# Substitutions in a nanobody directed at a mismatch repair glycosylase

Target, a G:T/U-mismatch repair DNA glycosylase from Bacteroidota: MNSIHPYIPFIPAGATRLIIGTIPPARFCNQSSKKLYDTDVDFYYGSKDNAFWGLIGEVFCEHLERSNTTKAIEKRKSLLAAHGIGITDIISECSRENQSASDDKLDVISRKDLSILLIEHPSITTLIYTSEFVKIEVNKHFKSFHHIDKENKKKQSLKIDGKMYQVRILYSPSPSGLRNLGVDGLNKRLNQYKDFLFAD

Starting binder, a 120-residue nanobody: QVQLQESGGGLVQAGGSLRLSCAASGSTSNIIFTGWYRQAPGKEREQVAGIFSGGFTLYADSVKGRFTISRDNDTVYLQMNSLKPEDTAVYYCAAIARVGPNIFNLQAYWGQGTQVTVSS

Here is the predicted structure of the unmutated complex.
């Protein structure tokens, strides 16, 4: 069945970086709830199975409790706000093959209006994609092409409505992106997250 | 430097349980992640479970619901229940630690391994 995105964007005043993901797992999107688990957080990347907030907590040296509570949500929002980081997703509605959480099993029906979001928040100069799938969907939405840095394919740029944005593509924090991850692979991800998310 | 010592391996019947321990020594306050990895004969090493210093845990799909990773001080445990013959492997503990309090250099450390054998 169709998944409808459950959250509005969270963009703190003066944010300079915007994290753009895809859409939460189906259990976060369903009206006839399969109930969130006690260790889910009802927020972007709040799945108990997703490493995103674990990685973020390590990058910013913050303890981010995994609980289905308002306090856990507010801690994450406060952390983003303290670092000038907004968060949203590109997909507004999709259908899923066999209720898969995998990005390559999504059939995108509609996308969020990123143009109006960026106009409303002109301090944003950097877009941080949580996967290559996000880039594909942004390309479709804007009918534009990214310019790829010769030395680091995870660093790119994109022109939207006459303004140039720096683009940074994270290694995916999803369970499928973590499959067969060794210690060296995790170390590489932590270092990239620190480089792309942490303001000097 | 961080040193890791695994213990708790052995021979167990299918359906049984074992608890692995990974005791860390040295500069343990700099550890941000500890994981359990396994390598069966003729197979590549794979991640089994991991725990971040903040308590977030990761599991391979093949062990979810049967294995539990936990931490008590400088020791990380892997409780392995409902063991199957395909869980037979050498189990390694590994940690990732910060080099210095304000530097983004991360370094990986490995234990020597402990054998787990599950008989049918």
């Amino acid at each position: 069945m169709n998944s409808i995105h459950p959250y509005i964007p969270f963009i703190p005043a003066g944010a300079t970086r915007l994290i753009i993901g895809t859409i939460p797992p189906a259990r976060f999107c369903n009206q006839s709830s399969k109930k969130l688990y006690d260790t889910d957080v009802d927020f972007y990347y709040g799945s108990k199975d997703n490493a995103f907030w674990g990685l973020i907590g390590e990058v910013f040296c913050e303890h981010l409790e995994r609980s289905n509570t308002t306090k856990a949500i507010e801690k994450r929002k406060s952390l983003l706000a303290a670092h000038g980081i907004g968060i949203t997703d590109i997909i507004s509605e999709c259908s899923r093959e066999n209720q898969s959480a995998s990005d390559d099993k999504l059939d995108v029906i509609s996308r969020k209006d990123l143009s109006i979001l960026l106009i409303e928040h002109p301090s944003i100069t950097t877009l941080i994609y949580t996967s290559e799938f996000v880039k594909i969907e942004v390309n479709k939405h804007f009918k534009s092409f990214h310019h790829i840095d010769k030395e680091n394919k995870k660093k790119q740029s994109l022109k939207i409505d006459g303004k140039m944005y720096q683009v940074r593509i994270l290694y995916s924090p999803s369970p499928s992106g973590l499959r067969n991850l060794g210690v060296d692979g995790l170390n590489k991800r932590l270092n990239q997250y620190k480089d792309f998310l942490f303001a000097d | 430097q961080v040193q890791l010592q695994e213990s708790g391996g052995g021979l167990v019947q299918a359906g049984g349980s074992l608890r692995l321990s990974c005791a860390a020594s040295g500069s343990t306050s700099n550890i941000i992640f500890t994981g359990w990895y396994r390598q069966a004969p003729g197979k590549e090493r794979e991640q089994v479970a991991g725990i971040f210093s903040g308590g977030f845990t990761l599991y391979a799909d093949s062990v979810k619901g049967r294995f539990t990773i936990s931490r008590d001080n400088d020791t990380v445990y892997l409780q392995m229940n409902s063991l199957k013959p395909e869980d037979t492997a050498v189990y390694y503990c590994a940690a990732i630690a910060r080099v210095g309090p304000n530097i983004f250099n991360l370094q990986a450390y490995w234990g020597q391994g402990t054998q787990v054998t599950v008989s049918s």

Residues were numbered sequentially along each chain, without an antibody numbering scheme. The nanobody began on a largely helical surface, with one side running from target Asn50 through Glu58 to Arg66 and the other from target Leu178 to Phe198. All structures and changes in binding were computational predictions, and none was checked by measurement.

Each mutant was built on and compared with the baseline, the best design up to that point.

## CDR2 and the target's Ala51–Glu58 helix

The first mutant was Phe56→Glu + Thr57→Glu. In the binder's CDR2, Phe56 had rested against target Asn50, Ala51 and Arg66, while Thr57 had no lasting contact. The pair was predicted to be strongly deleterious, and no reliable complex emerged. Trading a packed ring for two adjacent negative charges may have been costly, although their effects could not be separated.

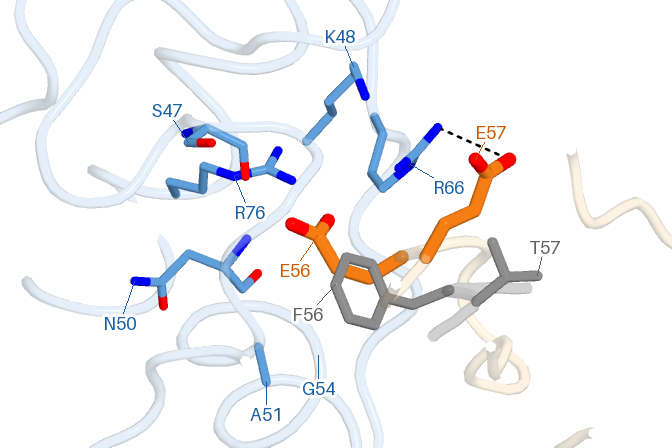
Phe56→Glu + Thr57→Glu near target Asn50, Ala51 and Arg66, with old side chains in gray, new ones in orange and target residues in blue. Each close-up shows one of several predicted models, with close polar atoms joined by dashes; the text follows the consensus of the predictions, so the two can differ.

Leu58→Arg + Ala95→Met altered a CDR2 leucine that lay against target Leu178 and a CDR3 alanine that grazed target Val183. The modelled interaction became much weaker, with no dependable placement of the binder. A charge at a nonpolar contact or extra bulk at the base of CDR3 could have been responsible.

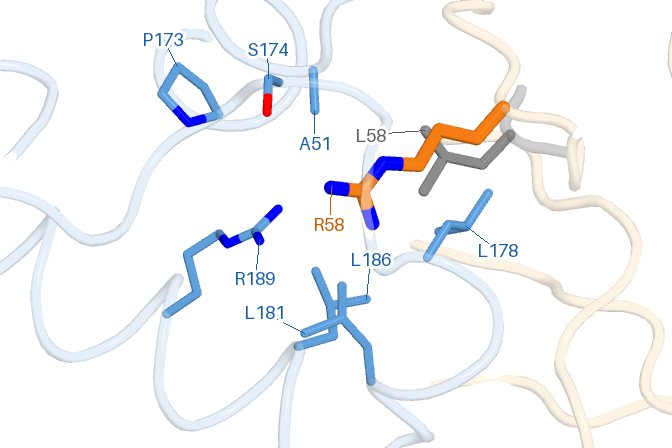
Leu58→Arg with target Leu178, Leu181 and Leu186.

Thr57→Trp put a large ring at a CDR2 position that had made no consistent contact. It was predicted to be neutral. The tryptophan found no stable partner either, which suggested that this side chain faced away from the target. The binder shifted, gaining contacts with target Leu181 and Leu186 while giving up some with Gly182 and Val183.

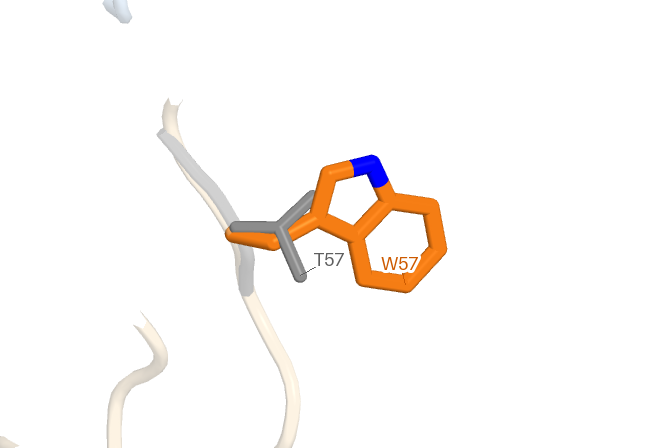
Thr57→Trp with the old binder laid onto the new pose and no target residue close enough to draw.

Phe52→Asn replaced the CDR2 ring that had touched both target Leu55 and Leu186. This substitution was expected to reduce affinity sharply, and the binder no longer docked convincingly. Phe52 had linked the two sides of the site through nonpolar contact, a role that a small polar amide probably could not fill.

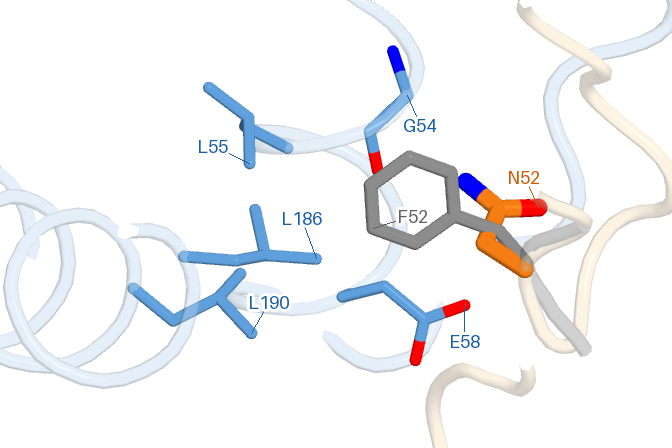
Phe52→Asn laid onto the earlier pose, with target Leu55, Glu58, Leu186 and Leu190.

## The flanks of the site and target Glu58

In CDR3, Phe104→Trp enlarged a ring that had leaned on target Lys194 and Phe198 while its backbone hydrogen-bonded to Lys194. The modelled interaction was essentially unchanged. Tryptophan kept the same contacts, so this edge apparently had room for a larger ring but offered it nothing more.

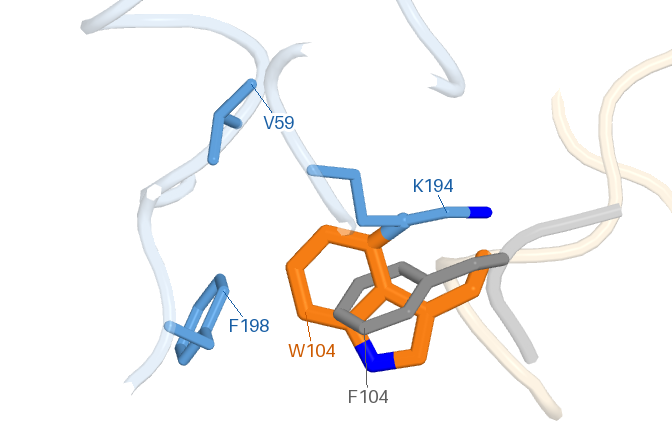
Phe104→Trp with target Val59, Lys194 and Phe198.

Phe56→Leu changed the CDR2 residue lying against target Asn50, Ala51 and Arg66. It was predicted to be beneficial and became the baseline. Leucine touched target Asp49, Asn50 and Ala51. The binder also shifted, so that its Gly55 backbone hydrogen-bonded to target Arg66 and its Leu106 reached target Leu186, while a few other contacts lapsed. A smaller nonpolar side chain may have let the loop sit more comfortably.

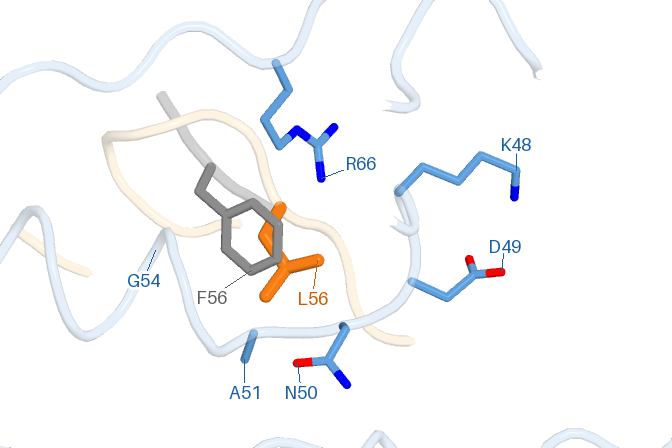
Phe56→Leu with target Asp49, Asn50, Ala51 and Arg66.

Next came Thr57→Tyr + Arg98→His. Binder Thr57 now brushed target Arg66, and Arg98 in CDR3 held target Glu58 through a salt bridge and a hydrogen bond to its backbone. The modelled interaction weakened greatly, and no credible complex formed. Histidine, shorter and mostly uncharged, was unlikely to preserve the salt bridge, but the tyrosine could also have contributed.

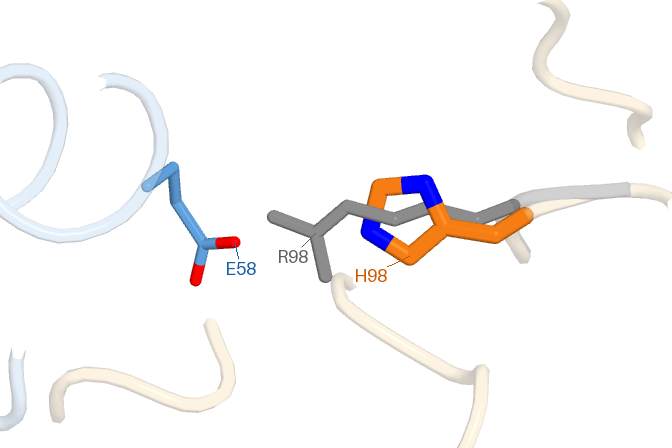
Arg98→His laid onto the earlier pose, with target Glu58.

Ile32→Ala + Gly54→Leu shortened a CDR1 residue in contact with target Glu58 and Leu186 and added a side chain where CDR2 had just skimmed target Arg66. The combination was predicted to be highly deleterious, leaving the binder's position uncertain. Lost isoleucine packing was one possible cause and a poor fit of the leucine another.

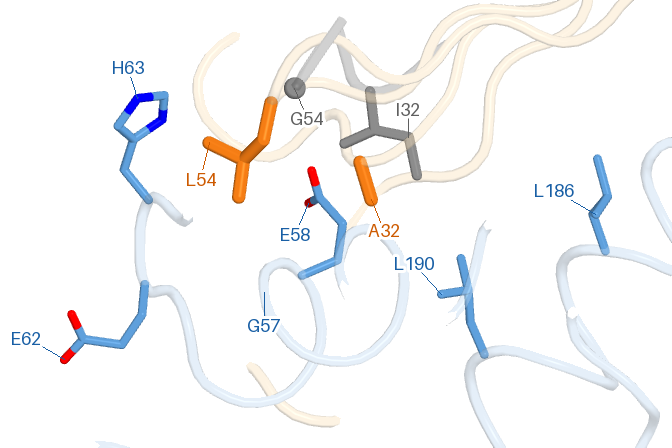
Ile32→Ala + Gly54→Leu with target Glu58, Glu62, Leu186 and Leu190.

Ile32→Ser + Arg98→Trp changed two binder residues that met target Glu58: the isoleucine, which also touched target Leu186, and the salt-bridging arginine. A large drop in affinity was expected, and no trustworthy pose was found. The mutant had given up both nonpolar contact and charge pairing, so neither loss could be singled out.

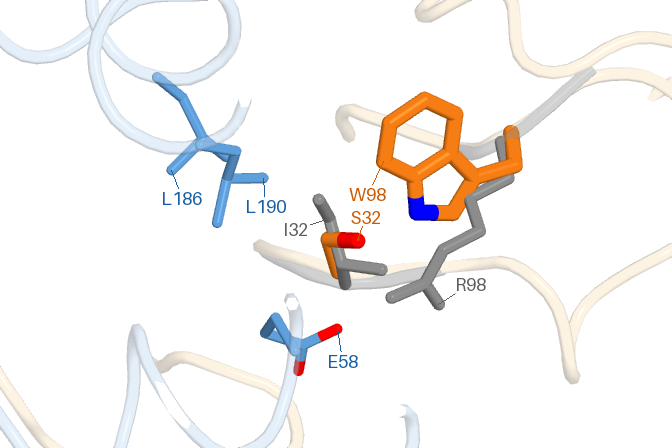
Ile32→Ser + Arg98→Trp laid onto the earlier pose, with target Glu58, Leu186 and Leu190.

Phe104→Glu introduced a charge into CDR3 where the ring, in this baseline, lay among target Val59, Leu190, Asn191 and Lys194. The predicted effect was neutral. Glutamate formed a salt bridge with target Lys194, and binder Ile103 picked up target Leu190 and Lys194, while the hydrogen bond from binder Gly55 to target Arg66 disappeared. Gains and losses seemed to cancel, indicating that position 104 did not require a ring.

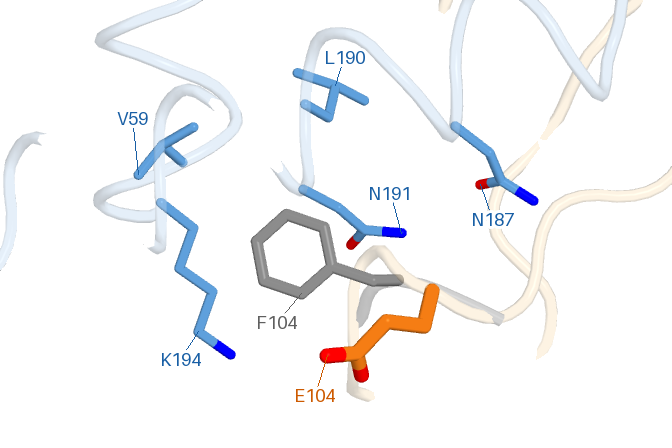
Phe104→Glu with target Val59, Leu190, Asn191 and Lys194.

Within CDR2, Ser53→Gly + Leu56→Arg removed a hydroxyl that hydrogen-bonded to target Glu58 and replaced the leucine beside target Asp49, Asn50 and Ala51. The modelled interaction was far weaker, without a well-defined binding mode. The missing hydrogen bond, a looser loop or a positive charge near target Lys48 and Arg66 might each have played a part.

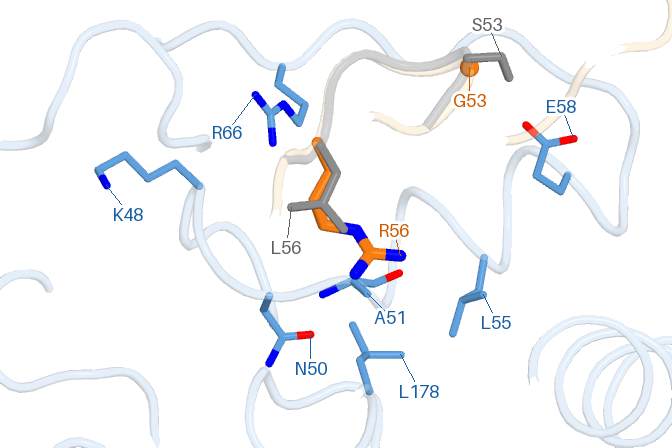
Ser53→Gly + Leu56→Arg laid onto the earlier pose, with target Lys48, Ala51, Glu58 and Arg66.

## CDR3 and the target's Val183–Lys194 helix

Leu106→Tyr changed a CDR3 side chain seated against target Leu186 and Asn187. It was predicted to be severely deleterious, and the complex could not be modelled with confidence. A long, rigid ring with a polar tip probably did not fit where leucine had met the helix.

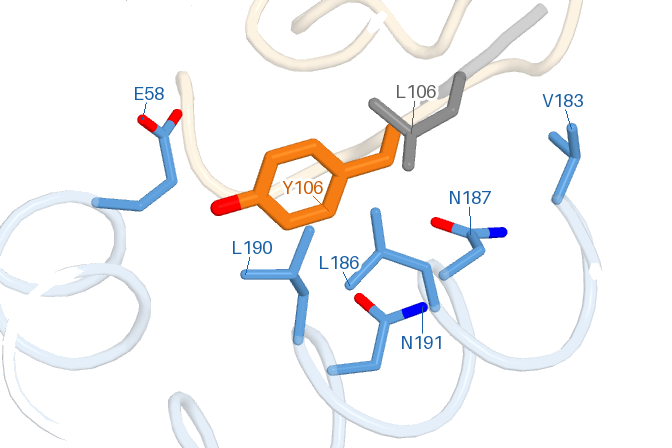
Leu106→Tyr with target Val183, Leu186, Asn187 and Leu190.

Ile96→Phe + Phe104→Val involved two CDR3 positions. Ile96 had contacted target Gly182, Val183 and Leu186, and Phe104 had contacted target Val59, Leu190, Asn191 and Lys194. The pair was expected to enhance affinity greatly and was carried forward as the baseline. Phe96 lay over target Gly182 and Val183, while Val104 touched target Leu190 and made a backbone hydrogen bond to Asn191. Binder Phe33 gained target Leu186, and framework Gln47 reached target Asn180 and Leu181. Redistributing bulk may have seated CDR3 better along the helix, but neither substitution was tested alone.

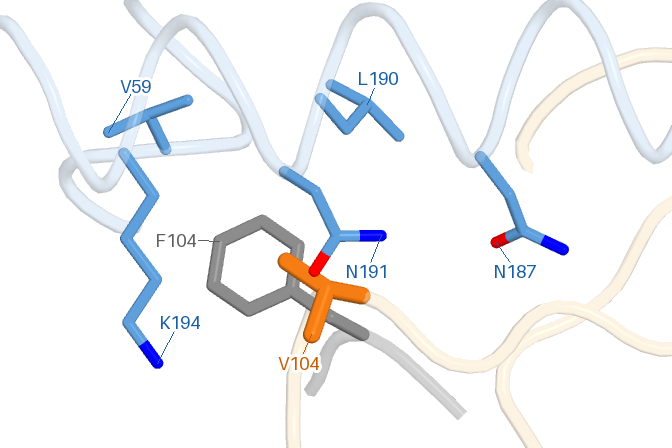
Phe104→Val with target Leu190, Asn191 and Lys194.

Arg98→Leu replaced the CDR3 arginine that bound both the side chain and the backbone of target Glu58. The modelled interaction got weaker. Leucine made no persistent contact, having neither the charge nor the hydrogen-bond donors of arginine. This single substitution supported a useful role for the salt bridge, consistent with both earlier pairs that had removed it.

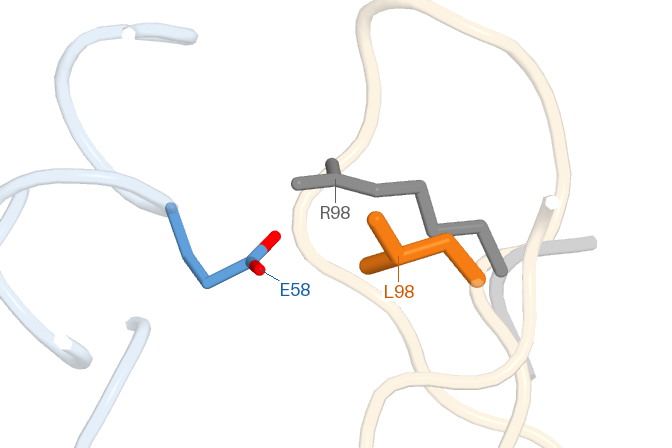
Arg98→Leu with target Glu58.

## The CDR2 turn near target Arg66

Gly54→Phe added a ring to a binder residue whose backbone hydrogen-bonded to target Arg66. It was predicted to be beneficial, and this mutant took over as the baseline. The hydrogen bond survived, and the ring settled against target Ala51, Gly54, Leu55 and Glu58. Binder Leu58 gained target Pro175, although CDR1 lost contacts with target Leu181 and Leu186, and binder Lys64 came near the like-charged target Arg179.

The target's own glycine probably left an open patch of helix that a flat ring could cover. Leucine at binder position 54 had been tried only alongside Ile32→Ala and on an earlier baseline, so that result had not shown a lack of space.

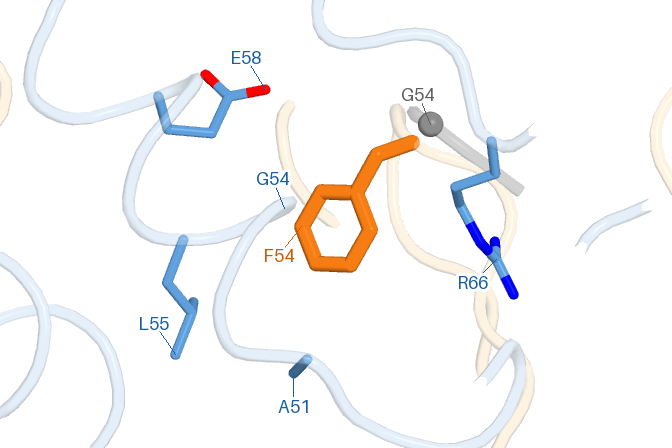
Gly54→Phe with target Ala51, Gly54, Leu55, Glu58 and Arg66.

Gly55→Leu + Leu106→Gly added a side chain to CDR2, where the glycine scarcely met target Arg66, and removed one from CDR3 that had touched target Leu186, Asn187 and Leu190. Affinity was expected to fall steeply. Leu55 of the binder gained no real contact, and Gly106 retained only the backbone hydrogen bond to target Asn187. Binder Phe96 picked up the three vacated target residues but lost Gly182. Missing leucine packing was a plausible cause, though strain from replacing the CDR2 glycine remained possible.

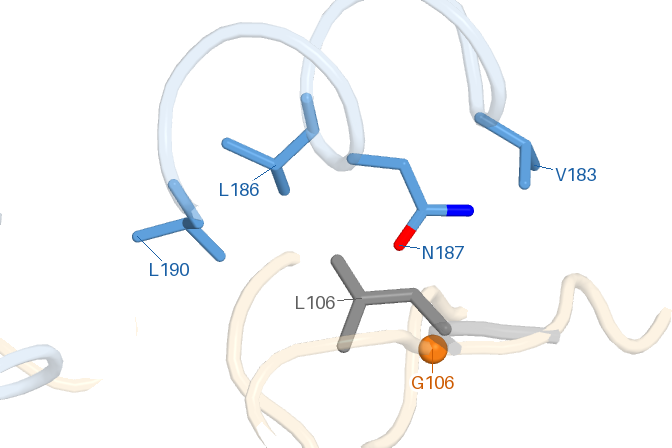
Leu106→Gly with target Val183, Leu186, Asn187 and Leu190.

Leu56→Ile + Asn105→Ser changed the CDR2 contact with target Asp49 and Ala51 and a CDR3 residue with only a glancing approach to target Asn187. The pair was predicted to be neutral, and the baseline was retained. Isoleucine added contacts with target Asn50 and Arg66, while serine stayed peripheral. Binder Arg98 regained its hydrogen bond to the target Glu58 backbone, and binder Ile103 lost target Val59. The two similarly sized aliphatic side chains appeared roughly interchangeable at position 56.

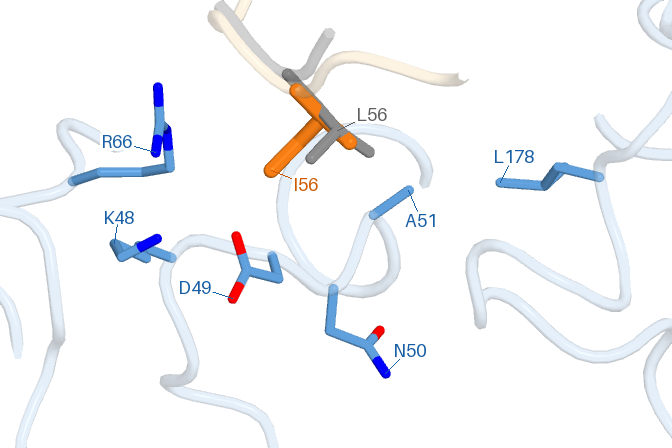
Leu56→Ile with target Asp49, Asn50, Ala51 and Arg66.

Gly55→Asp placed a negative charge at the CDR2 position that lightly touched target Arg66. The modelled interaction stayed about as strong as before. Aspartate formed no salt bridge with that arginine, so an opposite charge nearby was apparently not enough. Elsewhere the binder gained contacts with target Asn180 and Leu181 and lost one with Pro175.

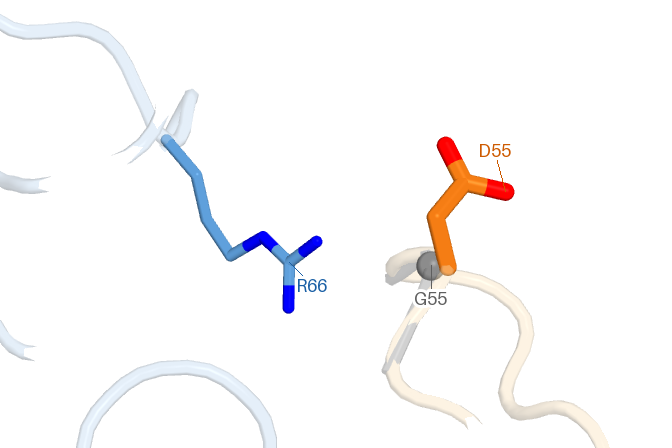
Gly55→Asp with target Arg66.

## What the target favored

The best design overall carried Gly54→Phe + Phe56→Leu + Ile96→Phe + Phe104→Val. Its interface was modelled with confidence, and it was predicted to bind much more strongly than the starting nanobody.

Final sequence: QVQLQESGGGLVQAGGSLRLSCAASGSTSNIIFTGWYRQAPGKEREQVAGIFSFGLTLYADSVKGRFTISRDNDTVYLQMNSLKPEDTAVYYCAAFARVGPNIVNLQAYWGQGTQVTVSS

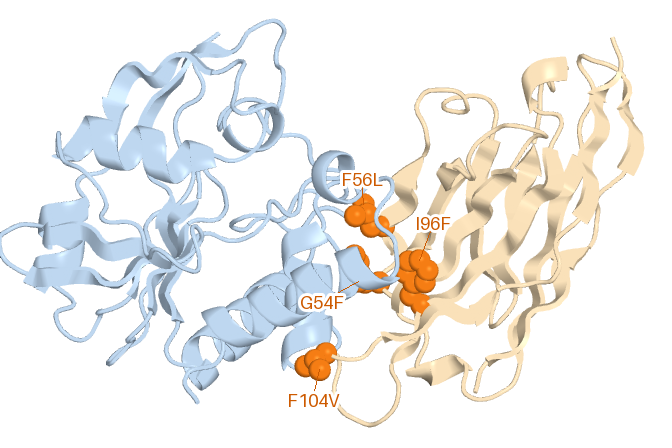
The final complex, with the target in pale blue, the binder in pale orange and side chains that differ from the start as orange spheres.

The predictions favored a nonpolar CDR2 face. It comprised Phe52 against target Leu178 and Leu186, Phe54 over the target's Ala51–Glu58 helix, and a medium aliphatic residue at 56 beside target Asp49 and Ala51. In CDR3 they favored Leu106 against target Leu186, Asn187 and Leu190, along with the pairing of Phe96 over target Gly182 and Val183 with a compact Val104.

Target Glu58 was the main polar anchor, and the models preferred a positive partner for it at binder Arg98. Binder Ser53 also hydrogen-bonded to it, Ile32 lay against it, and Leu58 covered target Pro175 and Leu178. All three seemed worth keeping, although they were changed only in pairs.

The predictions argued against a small polar residue at binder position 52, tyrosine at 106 and loss of the charge at 98. With less certainty, they also disfavored charges at 56 or 58 and removal of the side chain at 106. Added bulk at 57 or 104 and an acid at 55 or 104 were tolerated but brought no predicted gain.